The starting design is an 80-residue helical minibinder that rests its first two helices against the UPF0250 protein Q7C_1169, mostly along the target's strands.

Target sequence: MTTPEQPDTLLEFPCQYPVKVMGESHADFSDLVVKIIRRHADDVSDNAVRTRQSSGGKYSSVTVTITATSKAQLDAIYQDLTAEPRVKYAL

Starting binder sequence: NTITLDEWFRRIRRAQRRGRRLSPGFSPHAYRQVLRQVPDEVFDMPTIDVAALRRRFRRIRRGASPAQRLAIRYLLREFR

All structures and binding effects described here are computed, and none is measured in an experiment.

On binder helix 1, Leu5, Phe9 and Ile12 cover a patch formed by target Met22, Tyr59, Lys88 and Tyr89, while Asp6 makes polar contacts with target Lys58 and Tyr59. On helix 2, Arg32, Leu35 and Arg36 gather around target Leu91. Farther along, binder Asp40 and Asp44 form salt bridges with target Lys20 and Arg52, respectively. This design is the initial reference, the running best from which each candidate is made and against which it is judged.

## Candidate 1

L5R ranks about level with the reference and is not kept. Arginine lies against target Tyr59 as leucine does, so its aliphatic stem may serve the same purpose. Binder Arg13 and Gln16 gain contacts with target Tyr89, while binder Phe43 loses its backbone hydrogen bond to target Ser55.

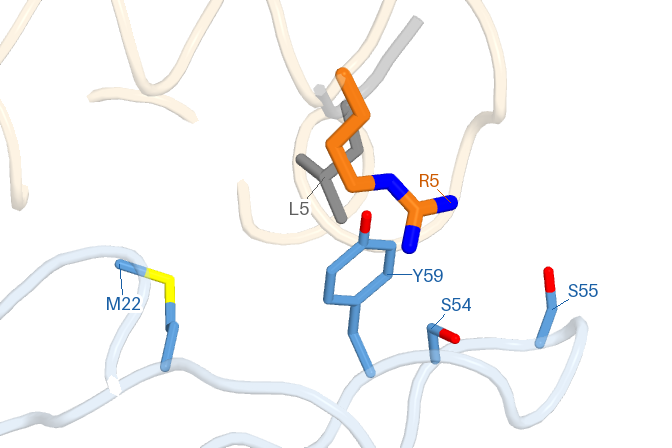
L5R, with the old side chain gray, the new one orange, and target Met22, Ser54, Ser55 and Tyr59 blue. The close-ups each come from a single predicted structure, whose polar contacts are dashed; some don't hold up in repeat predictions, and the text doesn't count them.

## Candidate 2

With F9L/D44M, predicted affinity decreases. Binder Phe9 spans target Met22, Tyr59, Lys88 and Tyr89, whereas the smaller leucine reaches only Tyr89. Binder Met44 trades the salt bridge to target Arg52 for contacts with Gln53, Ser54 and Ser55. Either loss could be responsible, and both replacements are dropped.

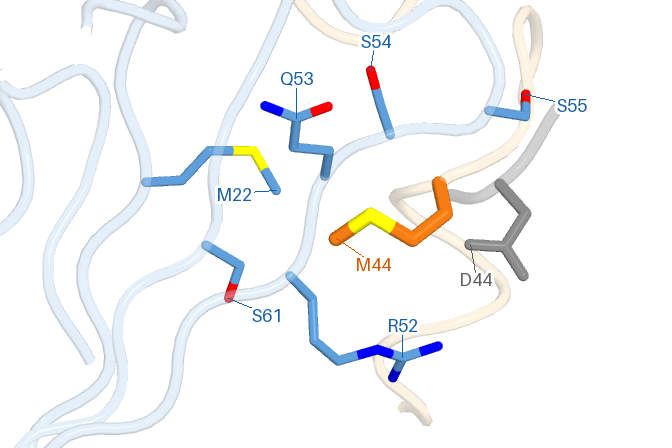
D44M beside target Arg52, Gln53, Ser54 and Ser55.

## Candidate 3

D40E leaves predicted affinity essentially unchanged. The longer acid keeps the salt bridge to target Lys20 and adds one to Arg52, perhaps at an offsetting cost in flexibility. The reference retains aspartate.

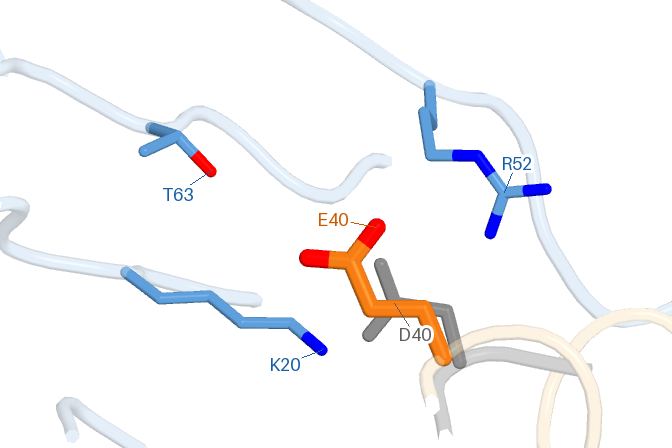
D40E with target Lys20, Arg52 and Thr63.

## Candidate 4

L35F ranks worse and is set aside. The ring still meets target Leu91, but neighboring binder Arg36 loses its own packing there, and the backbone bond to target Ser55 disappears. The extra bulk may disturb how helix 2 seats.

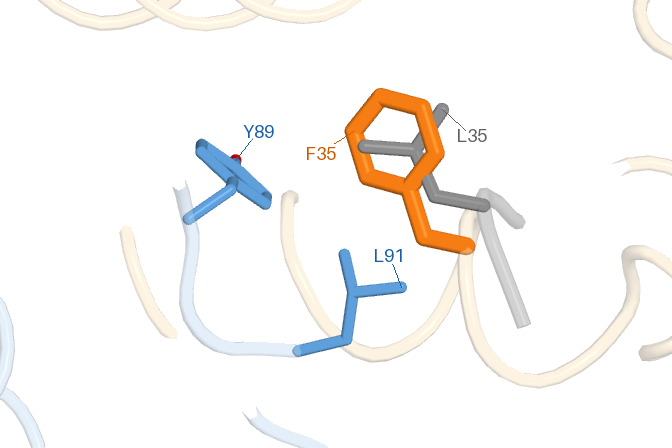
L35F near target Tyr89 and Leu91.

## Candidate 5

I12V/L35F is computed to be unfavorable, so the reference stands. Valine preserves the helix 1 contact with target Tyr89, but binder Arg36 again loses its packing against target Leu91. New backbone bonds from binder Asp44 to target Ser55 and Gly56 do not rescue the design. The resemblance to L35F alone suggests that the phenylalanine is the liability.

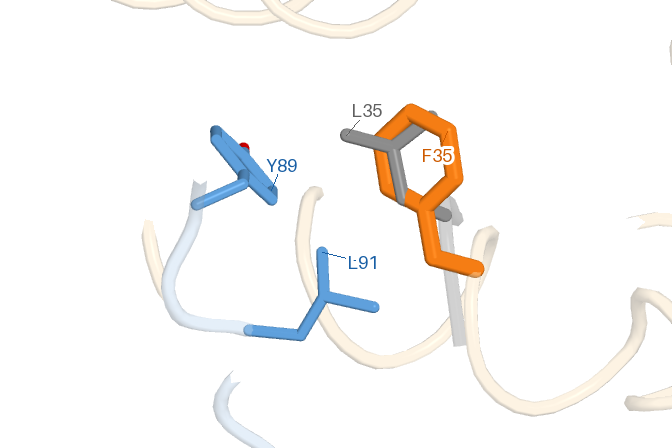
L35F in the double replacement, with target Tyr89 and Leu91.

## Candidate 6

R36D is predicted to destabilize the complex severely and is discarded. Binder Arg36 lies against target Tyr17, Pro18 and Leu91, and hydrogen-bonds to Tyr78 and the backbones of Pro18 and Leu91. Aspartate has neither that reach nor those donor groups, a likely explanation, although the candidate cannot be placed reliably enough to read its contacts.

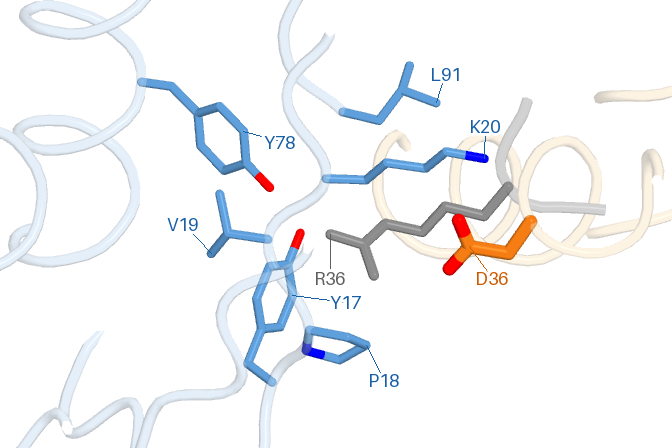
R36D among target Tyr17, Pro18, Tyr78 and Leu91.

## Candidate 7

I12F is neutral by the score and is not adopted. Both side chains touch target Tyr89 from helix 1, and the backbone bond to target Ser55 is lost. The position appears to accept a larger hydrophobic group without rewarding it.

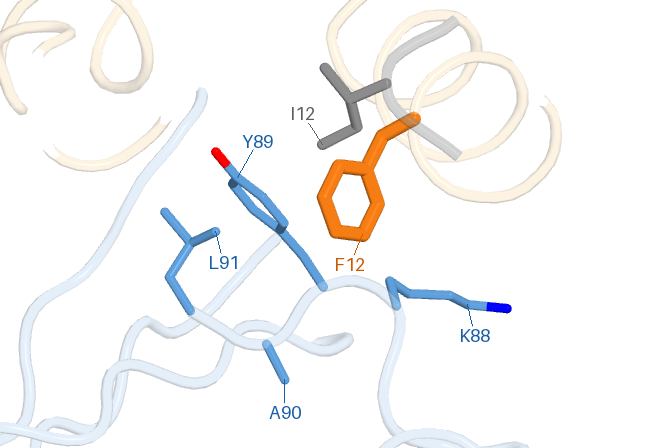
I12F beside target Lys88, Tyr89, Ala90 and Leu91.

## Candidate 8

R32M/D44Q ranks far worse and is rejected. In the reference, binder Arg32 leans on target Tyr78 and Leu91, and binder Asp44 pairs with target Arg52. With both helix 2 charges removed, no dependable binding arrangement emerges, and the two effects cannot be separated.

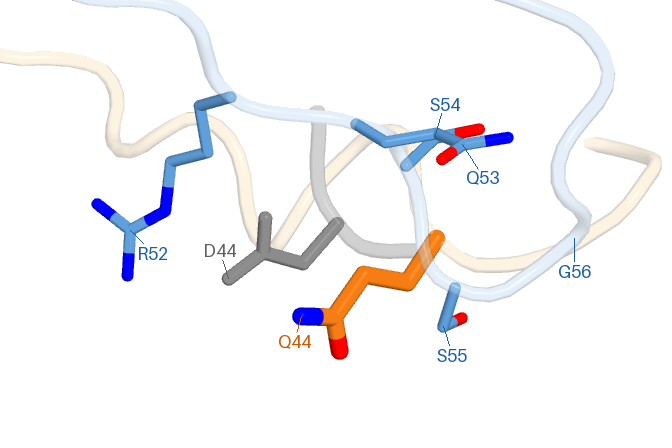
D44Q with the target segment from Arg52 to Gly56.

## Candidate 9

With L22R, predicted affinity increases, and this candidate becomes the reference. Neither side chain at this helix 1 position makes lasting contact with the target. Elsewhere, binder Arg13 settles against target Tyr89, binder Gln16 hydrogen-bonds to the same tyrosine, and binder Arg36 bonds to target Tyr17. The effect may be indirect, but these contacts do not fully explain it, since they also appear in earlier candidates that bring no gain.

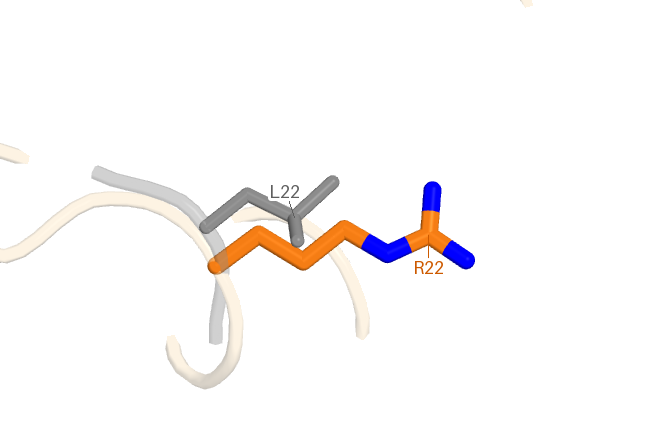
L22R, with no target residue near enough to be drawn.

## Candidate 10

L5F/R32S is greatly inferior by the score and goes no further. Its placement is uncertain, so the fate of the contact between binder position 5 and target Tyr59 is unknown. Serine is probably too short to cover target Tyr78 and Leu91 as arginine does, though the phenylalanine may also contribute.

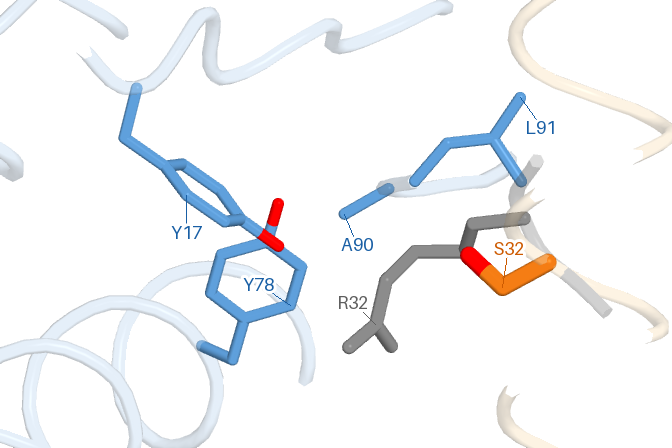
R32S near target Tyr17, Tyr78, Ala90 and Leu91.

## Candidate 11

S27A/F43V is predicted to destabilize the complex and is not retained. In a binder loop, Ser27 only grazes target Asp8 and Thr9, whereas alanine sits against Asp8. On helix 2, Val43 loses the backbone bond to target Ser55 and keeps no persistent contact. That disengagement is a plausible cause, but neither replacement is tested alone.

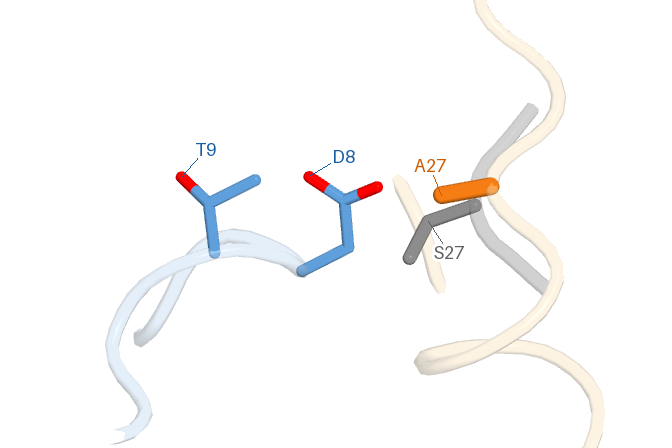
S27A beside target Asp8 and Thr9.

## Candidate 12

For R32F/D44T, predicted affinity decreases sharply, and the reference is unchanged. The arginine beside target Tyr78 and the acid facing target Arg52 are both gone, and the modelled complex is too uncertain to interpret. Every candidate replacing binder Arg32 has fared very poorly, which implicates that residue, although each carries a second replacement.

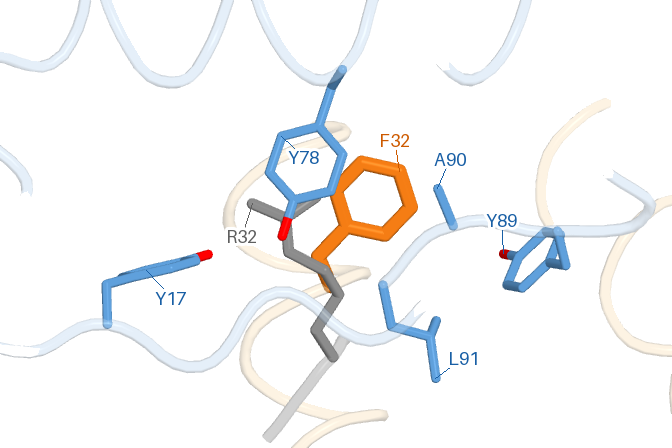
R32F among target Tyr17, Tyr78, Tyr89 and Leu91.

## Candidate 13

R36L is computed to be highly unfavorable and is dropped. The binder shifts, and leucine touches target Lys20 and Leu91 without arginine's hydrogen bonds to Tyr17, Tyr78 and the target backbone. Together with R36D, this suggests that the site needs a long hydrogen-bond donor, for which hydrophobic contact is no substitute.

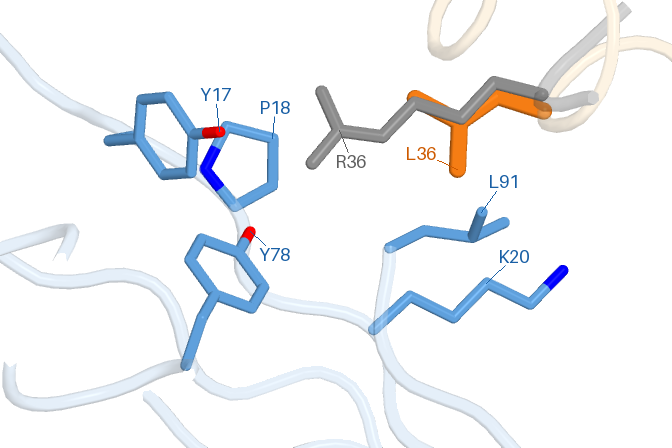
R36L with target Tyr17, Pro18, Lys20, Tyr78 and Leu91.

## Candidate 14

E78D makes no appreciable difference to the ranking and is not carried forward. It shortens an acid on binder helix 4, where neither version consistently engages the target.

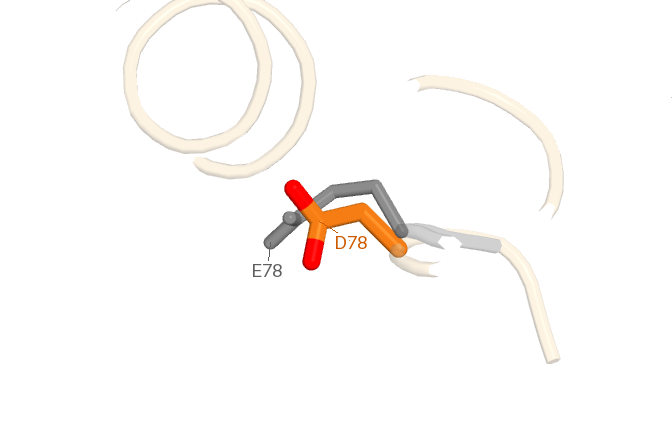
E78D, with no target residue close enough to show.

## Candidate 15

H29F/P39V ranks far better and becomes the reference. Binder His29 contacts target Asp8 and Leu11, whereas phenylalanine rests on Thr9. Binder Pro39 has no regular partner, but valine nestles against target Lys20, Met22 and Leu91. Nearby, binder Asp40 gains a salt bridge to target Arg52, and binder Phe43 meets target Gln53 and Ser54, although the hydrogen bond to target Tyr17 is lost.

Valine plausibly fills a nonpolar gap, and it restores to helix 2 the backbone NH that proline lacks. The credit nevertheless belongs to the pair, since neither replacement is isolated.

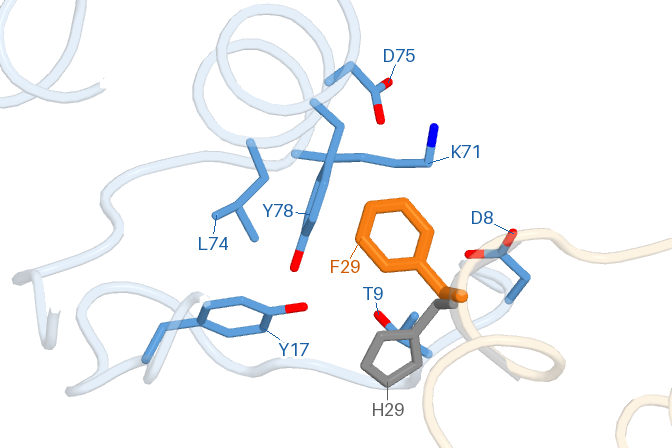
H29F near target Asp8, Thr9, Tyr17 and Tyr78.

## Candidate 16

Q16F/Q33N is about equal to the reference by the score and is not kept. On helix 1, phenylalanine exchanges a hydrogen bond to target Tyr89 for a glancing touch, while binder position 33 stays free of sustained contact. Binder Arg36 regains its bond to target Tyr17 but loses the one to Pro18. The bond from binder Gln16 appears dispensable here.

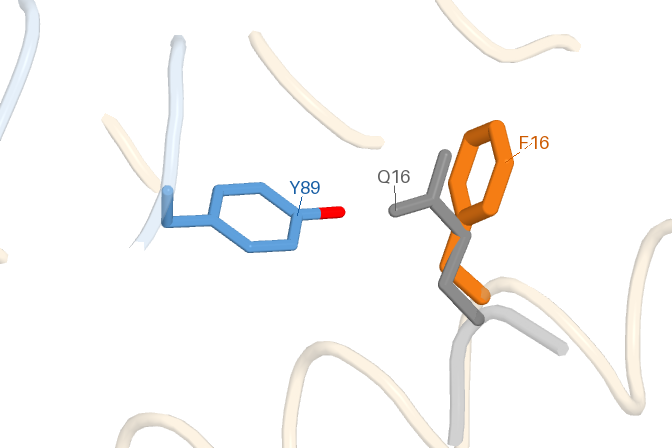
Q16F beside target Tyr89.

## What the target asks of a binder

The best design overall carries L22R/H29F/P39V. It ranks far better than the start, and its interface is predicted with confidence.

Final binder sequence: NTITLDEWFRRIRRAQRRGRRRSPGFSPFAYRQVLRQVVDEVFDMPTIDVAALRRRFRRIRRGASPAQRLAIRYLLREFR

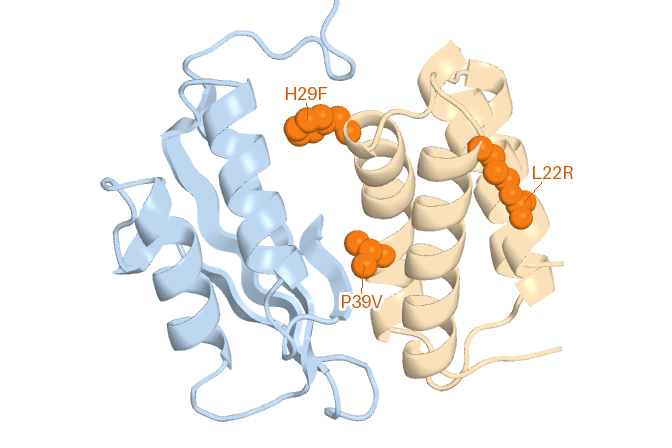
The whole final complex, with the target pale blue, the binder pale orange and the side chains that differ from the start as orange spheres.

The predictions favor a helix 2 built around Arg36, which hydrogen-bonds to target Tyr78 and the backbones of Pro18 and Leu91. Beside it, they favor leucine over phenylalanine at binder position 35 and, less certainly, arginine at 32. Binder Phe29 and Val39 are favored together, the valine covering target Lys20, Met22 and Leu91. Either acid at binder position 40 suits target Lys20 and Arg52, and paired replacements suggest keeping binder Phe43 and Asp44.

On helix 1, the favored design spreads Phe9 across target Met22, Tyr59, Lys88 and Tyr89. Binder positions 5 and 12 tolerate arginine and phenylalanine, respectively, and Arg22 is favored despite lying outside the interface. The predictions argue most directly against replacing binder Arg36 or enlarging Leu35, and more tentatively against shrinking Phe9 or Phe43 or removing the charges of Arg32 and Asp44.